# Sequence changes in a minibinder against a NUDIX hydrolase

The target is a NUDIX hydrolase from the Terrabacteria group.

Target sequence: MNTHCSYCGTAFAPDQPWPRACADCGNTSYRNPLPVAVILLPVDEGLLVQRRDIEPRRGELALPGGFIEVGESWQEAAVRELREETGVRTDVAGVRLFDALSAPDGTVLIFGLAAWTPSTALPPVAATAEATEFLVIDQAQELAFPLHTQVVARYFNGG

Starting binder sequence: QPSDEEIVESRLWGAVQNIKEQVKEEQGKEAAIEPLEYLKEKYKDEELGEEISKFLDEKIEEVKK

In silico complex, binder last:
């Protein structure tokens, strides 16, 4: 995992501190936190969640989300991941920052709050590559990931 | 034991606050009335439907001020 120079491919010493200067080519390699967008979509009195169909935590509930790609905003990423994982669409312009949290595994999670949606506007539930279903939860509960659990609890407690 | 009003508030608080915040920034606060009326109609026949209607009517009146 990042054991070689990003420019010339020469191996680094295993304990070399970051950022790493390459002894062969002189370029510096960096290790940056990975950005993840996660979306809270209010539906009626609750929030939309999905049942995961991939590891880790297959079968558990999570908020939709995924890596932010170069060339898109974090709001665009949140809306794109929602659509890809659940088939549900929402306007990027309605997404506001709800929270930003750092995970110990080296990700930065940006939680966007989307515009409220009536349940009658949702498409029929269908499986996707990453989820077997979507559903609406109407109260705080434990989700697949601790930071999702924390953010959902904040939403239902008015926060 | 929470009162019926406390149960209803706990259940609906988040949705109401997010509706109000969303429309305040985008369309003016009166735009919150339609979503709140939708929720009243959805829940009118539930066990606590009268208490839900009362809570939502209070929020609708707050929007109109």
């Amino acid at each position: 995992m990042n054991t070689h120079c990003s420019y010339c491919g020469t191996a680094f010493a295993p304990d070399q501190p970051w950022p790493r200067a390459c002894a062969d080519c002189g370029n510096t390699s960096y290790r940056n936190p990975l950005p993840v967008a996660v979306i809270l979509l209010p539906v009626d009195e609750g929030l939309l969640v999905q049942r995961r169909d991939i590891e880790p935590r297959r079968g558990e509930l999570a908020l939709p989300g995924g890596f932010i790609e170069v060339g898109e905003s974090w709001q665009e990423a949140a809306v794109r991941e929602l659509r890809e994982e659940t088939g549900v669409r929402t306007d990027v312009a309605g997404v506001r920052l709800f929270d930003a949290l750092s995970a110990p595994d080296g990700t930065v999670l940006i939680f966007g709050l989307a515009a409220w949606t009536p349940s009658t506007a949702l498409p029929p539930v269908a499986a996707t590559a990453e989820a077997t279903e979507f559903l609406v939860i109407d109260q705080a509960q434990e989700l697949a990931f601790p930071l999702h659990t924390q953010v959902v609890a904040r939403y239902f407690n008015g926060g | 034991q929470p009162s019926d009003e406390e149960i209803v508030e706990s259940r609906l608080w988040g949705a109401v606050q997010n509706i109000k915040e969303q429309v305040k920034e985008e369309q003016g606060k009166e735009a919150a009335i339609e979503p709140l009326e939708y929720l009243k109609e959805k829940y009118k026949d539930e066990e606590l439907g009268e208490e839900i209607s009362k809570f939502l009517d209070e929020k609708i009146e707050e929007v109109k001020k």

All structures and binding outcomes here are computer predictions, not measurements.

## 1. L39F and Y43F

In helix 2 of the binder, L39F with Y43F is computed to be neutral. The starting sequence has no reliable placement on the target. In the variant, F39 rests against target D44 and W116, and F43 against target E45, but these contacts bring no clear benefit. The starting sequence remains the parent sequence.

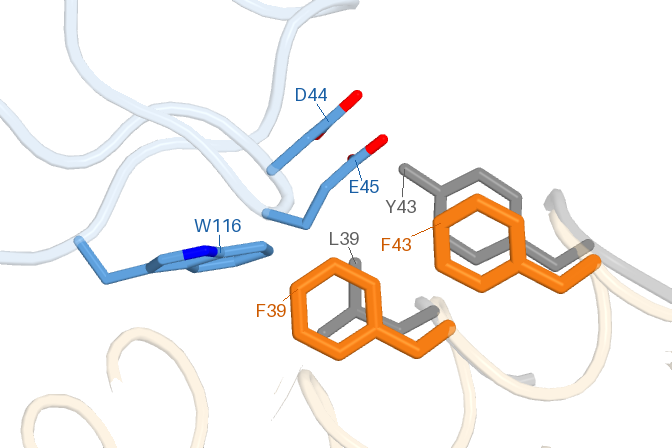
L39F and Y43F with target D44, E45 and W116; old side chains are gray, new ones orange and target residues blue. In every panel, a dashed line is a polar contact in that particular model; the text goes by what most predictions agree on, which may be fewer bonds.

## 2. A15L and P35V

The combination of A15L and P35V is computed to be unfavorable. It enlarges a side chain in helix 1 and removes a proline from helix 2. The binding mode stays uncertain, so contacts offer no explanation, and neither change is kept.

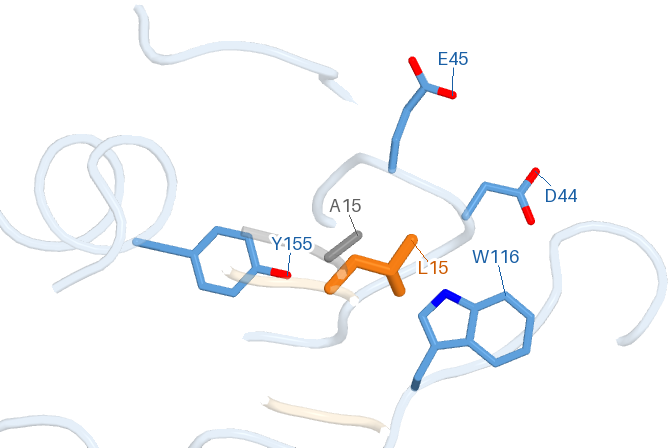
A15L with target D44, E45, W116 and Y155.

## 3. K42A and Y43F

Together, K42A and Y43F give an unfavorable prediction. Helix 2 loses a positive charge and a hydroxyl group, and the model cannot place the binder reliably. The parent sequence stands.

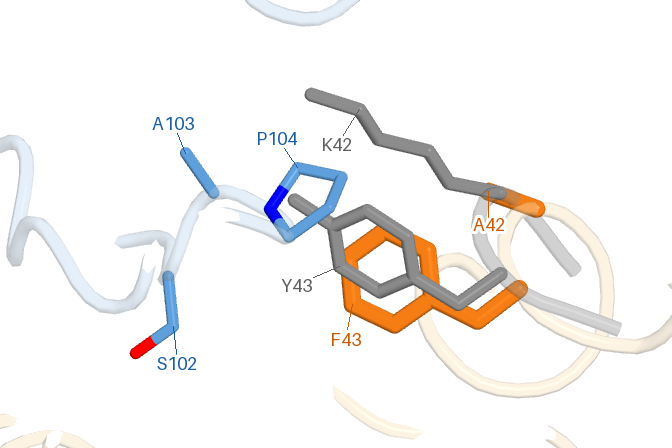
K42A and Y43F with target S102, A103 and P104, the parent overlaid on the variant.

## 4. A15I and Y38N

Pairing A15I with Y38N is computed to be unfavorable. Helix 1 gains a branched hydrophobic residue, while helix 2 trades an aromatic ring for a small amide. No dependable interface emerges, and both changes are dropped.

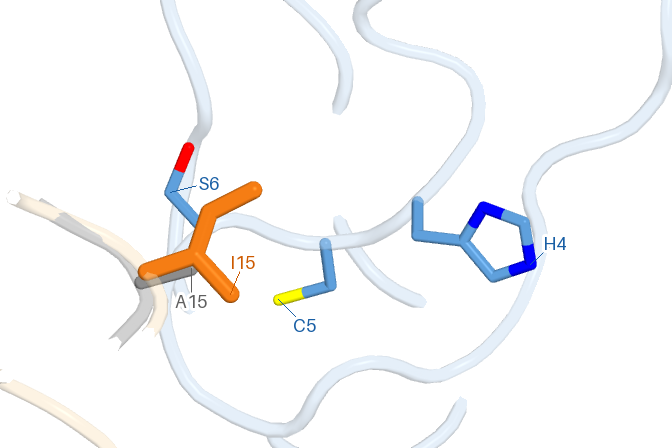
A15I with target H4, C5 and S6, the parent overlaid on the variant.

## 5. A15M and Y38L

For A15M with Y38L, the computed effect is unfavorable, and the pose remains unresolved. Leucine, isoleucine and methionine at binder position 15 have each been set aside, although always alongside another change that could be responsible.

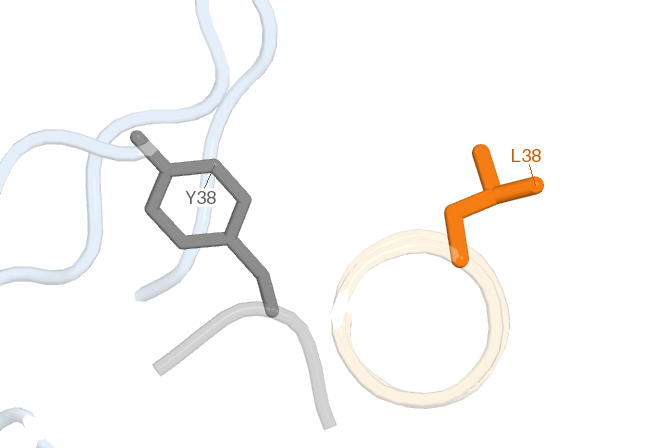
Y38L, the parent overlaid on the variant, with no target residue close enough to draw.

## 6. W13E and Q22L

The helix 1 changes W13E and Q22L are computed to be unfavorable. An acid replaces a large aromatic, and a hydrophobic group replaces an amide. With no trustworthy pose, the cause is unclear, and the parent sequence is retained.

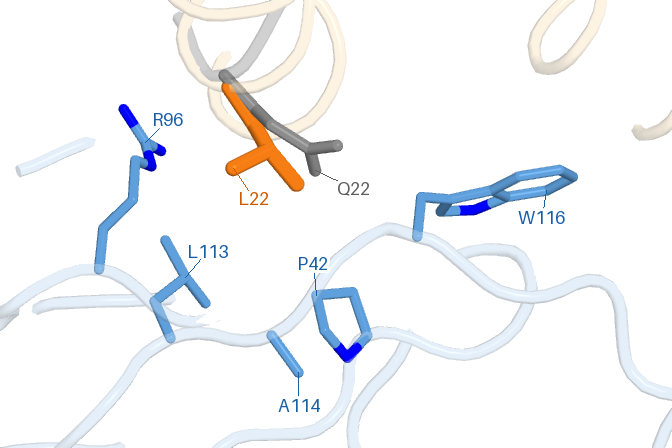
Q22L with target P42, R96, L113, A114 and W116, the parent overlaid on the variant.

## 7. R11K and K42M

Combining R11K with K42M is predicted to be unfavorable. The first preserves a positive charge in helix 1, and the second removes one from helix 2. The binder's position is still ill defined, and neither change is adopted.

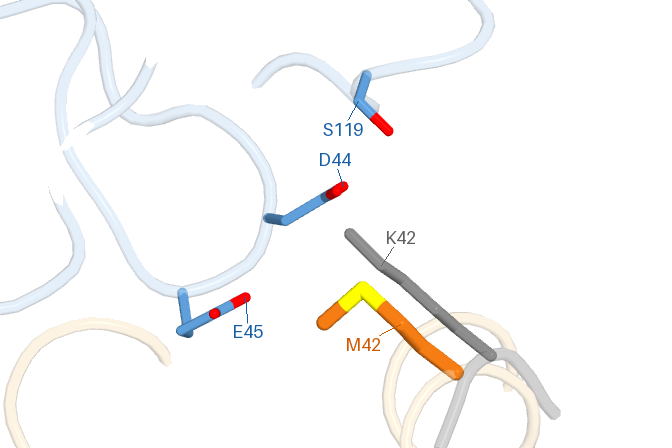
K42M with target D44, E45 and S119.

## 8. Y38K and Y43W

Y38K plus Y43W is computed to be unfavorable. The helix 2 tyrosines become a flexible cation and a larger ring, without yielding contacts firm enough to interpret. The variant is discarded.

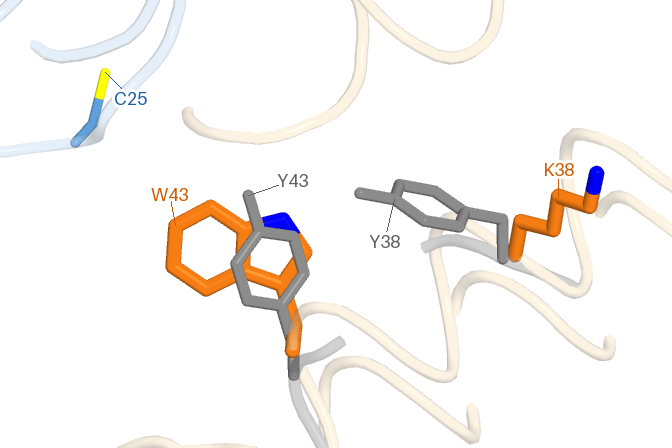
Y38K and Y43W with target C25, the parent overlaid on the variant.

## 9. Q22E and P35V

With Q22E and P35V, the computed result is unfavorable. As in trial 2, a variant with valine in place of the helix 2 proline finds no settled binding mode. The parent sequence is unchanged.

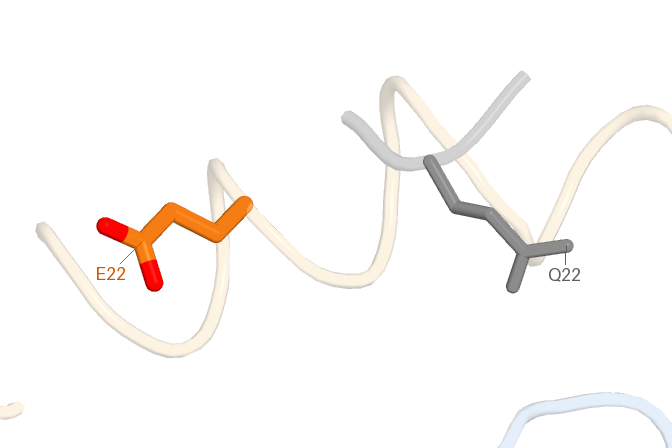
Q22E, the parent overlaid on the variant, with no target residue close enough to draw.

## 10. N18E and P35A

N18E with P35A is computed to be strongly favorable. A defined interface now replaces the uncertain one. Binder E18 lies against the target's strand residues P42 and L113 and forms a salt bridge with target R96, while binder A35 rests on target W116.

Alanine suits a helix better than proline or β-branched valine, and its small methyl group may let helix 2 approach the tryptophan ring. This trial cannot separate the two changes, and both enter the parent sequence.

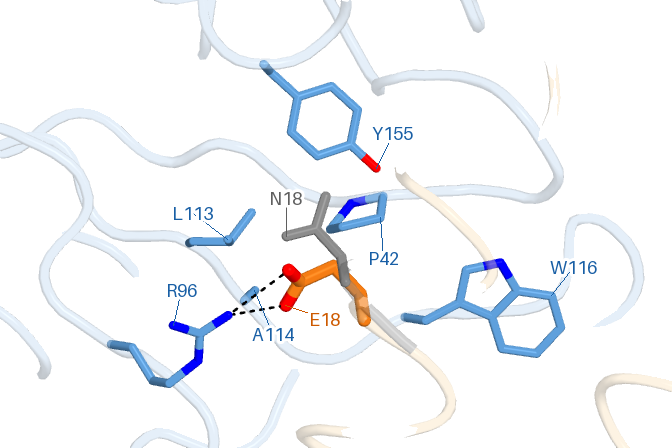
N18E with target P42, R96, L113, A114, W116 and Y155.

## 11. Q22N and K29E

Adding Q22N and K29E is computed to be unfavorable. Binder Q22 only grazes target A115 and W116, whereas N22 lies against target R96 and hydrogen-bonds to it. Position 29, in helix 2, makes no persistent contact with either side chain.

Elsewhere in the binder, V23 gains contact with target W116 and E21 loses its packing against target R96. These exchanges do not clearly explain the decline, and neither change is kept.

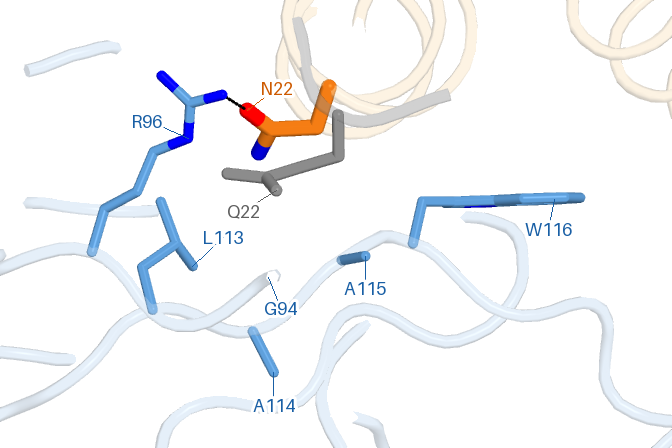
Q22N with target G94, R96, L113, A114, A115 and W116.

## 12. E18N and K29E

Restoring asparagine through E18N, together with K29E, is computed to be strongly favorable. Binder position 18 gives up target P42, L113 and R96. Instead, N18 hydrogen-bonds to the backbone of target A114 and W116 and nestles against A115 and W116, its short amide well suited to this loop.

Target R96 now forms salt bridges with binder E25 and E26 and exchanges its packing with binder E21 for a backbone hydrogen bond. Binder E29 has no lasting target contact, so any contribution from it is probably indirect. Both changes are carried forward.

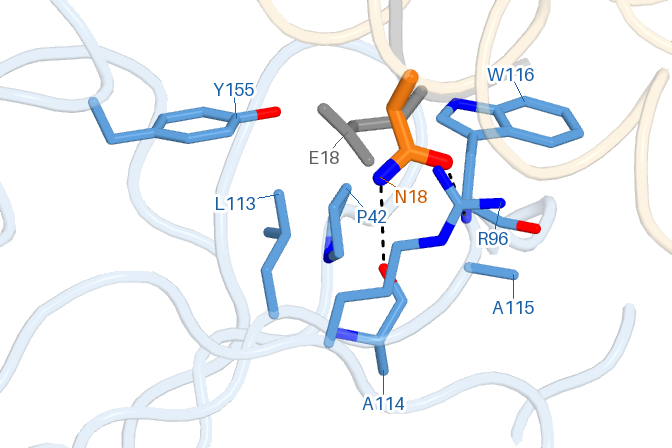
E18N with target P42, R96, L113, A114, A115, W116 and Y155.

## 13. E25I and E26D

The computed effect of E25I with E26D is neutral. Binder I25 only brushes target R96, forfeiting the salt bridge, while D26 preserves the one made by E26. An acid at position 26 may be enough to satisfy the arginine. The parent sequence keeps its glutamates.

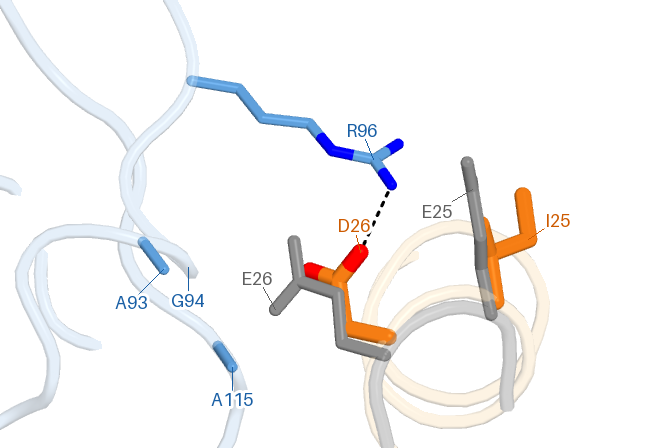
E25I and E26D with target A93, G94, R96 and A115.

## 14. W13Y and N18E

W13Y together with N18E is computed to be strongly unfavorable. Binder Y13 contacts target G158, as W13 does. Binder E18 returns to target P42, L113 and R96, abandoning the hydrogen bonds to the loop backbone. Binder E21 also loses its hydrogen bond with target R96, while binder Q22 gains contact with target A115.

Read with trial 12, this suggests that asparagine is preferred at position 18 and that the gain in trial 10 may owe more to P35A. A cost from W13Y cannot be excluded. Both changes are dropped.

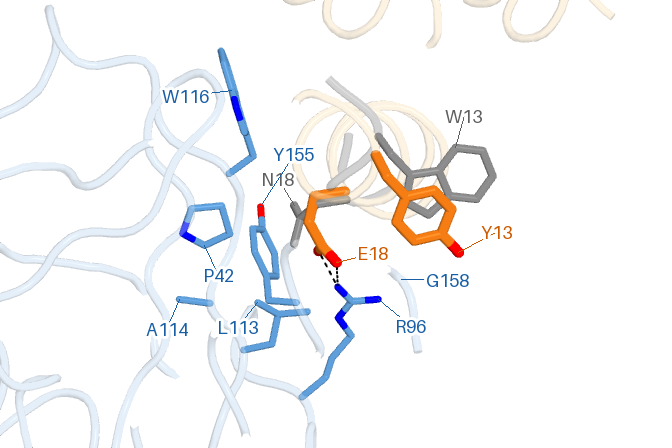
W13Y and N18E with target P42, R96, L113, A114, W116, Y155 and G158.

## 15. Q22N and E58K

Q22N combined with E58K is computed to be favorable. In the parent sequence, Q22 hydrogen-bonds to the backbone of target G94 and L113 and lies against R96. The shorter N22 loses the L113 bond, keeps the rest and adds packing against target A115. Binder position 58, in helix 3, has no regular target contact before or after.

The contrast with trial 11 may reflect having N18 rather than E18 a helical turn away, but the accompanying change also differs. Both changes join the parent sequence.

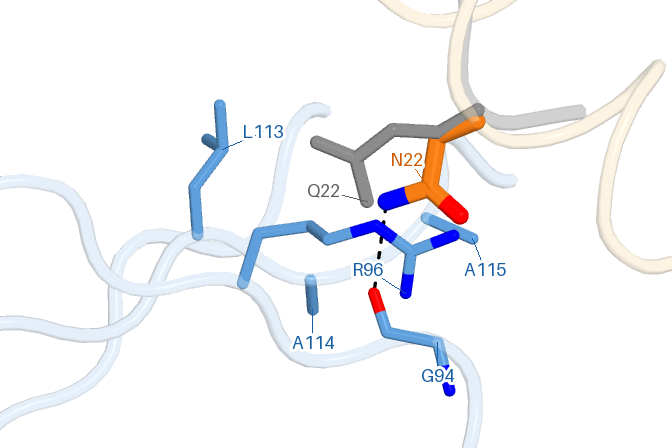
Q22N with target G94, R96, L113, A114 and A115.

## 16. R11K and E26P

For R11K with E26P, the prediction is strongly unfavorable. Binder K11 maintains the packing and salt bridge that R11 makes with target E45, but P26 loses the salt bridge to target R96. Binder N22 also loses its hydrogen bond to target G94, while N18 picks up contact with target P42.

Proline removes the charge and may distort helix 1, making it the likelier cause. The parent sequence is retained.

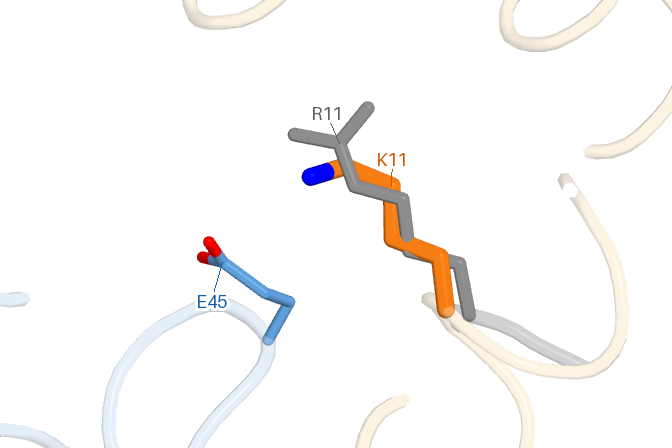
R11K with target E45.

## 17. W13L and I19W

The pair W13L and I19W is computed to be strongly unfavorable. In the parent sequence, W13 rests on target G158 and I19 on target W116, whereas the variant cannot be placed with confidence. A bulky indole at position 19 may crowd the target's tryptophan, though losing the ring at position 13 could also matter. Neither change is kept.

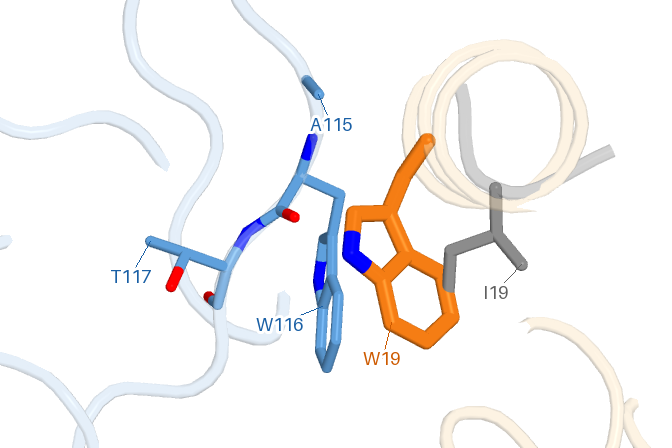
I19W with target A115, W116 and T117, the variant overlaid on the parent's pose.

## Final design and target preferences

The best design comes from trial 15 and differs from the start by Q22N, K29E, P35A and E58K. Its predicted binding is far better, with a confidently modelled interface.

Final binder sequence: QPSDEEIVESRLWGAVQNIKENVKEEQGEEAAIEALEYLKEKYKDEELGEEISKFLDKKIEEVKK

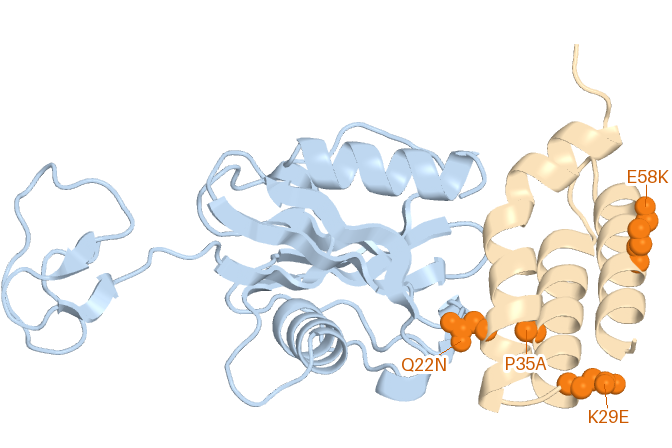
The final complex, with the target pale blue, the binder pale orange and side chains that differ from the start as orange spheres.

The predictions favor a binder that surrounds target W116 with nonpolar surface from I19, V23, A35, Y38 and L39, with position 35 kept small. They favor short amides at binder positions 18 and 22, where N18 bonds to the backbone of target A114 and W116, and N22 to that of target G94.

Complementary charges flank this core in the model. Target R96 pairs with binder E25 and E26, of which E25 appears dispensable, while target E45 and D44 pair with binder R11 and K42, respectively. Binder Y38 hydrogen-bonds to target D44 and S119, binder Y43 does so to target E45, and binder W13 covers target G158.

The predictions argue against glutamate at binder position 18, proline at 26 or 35, and a bulky ring at 19, although each of these inferences rests on paired changes.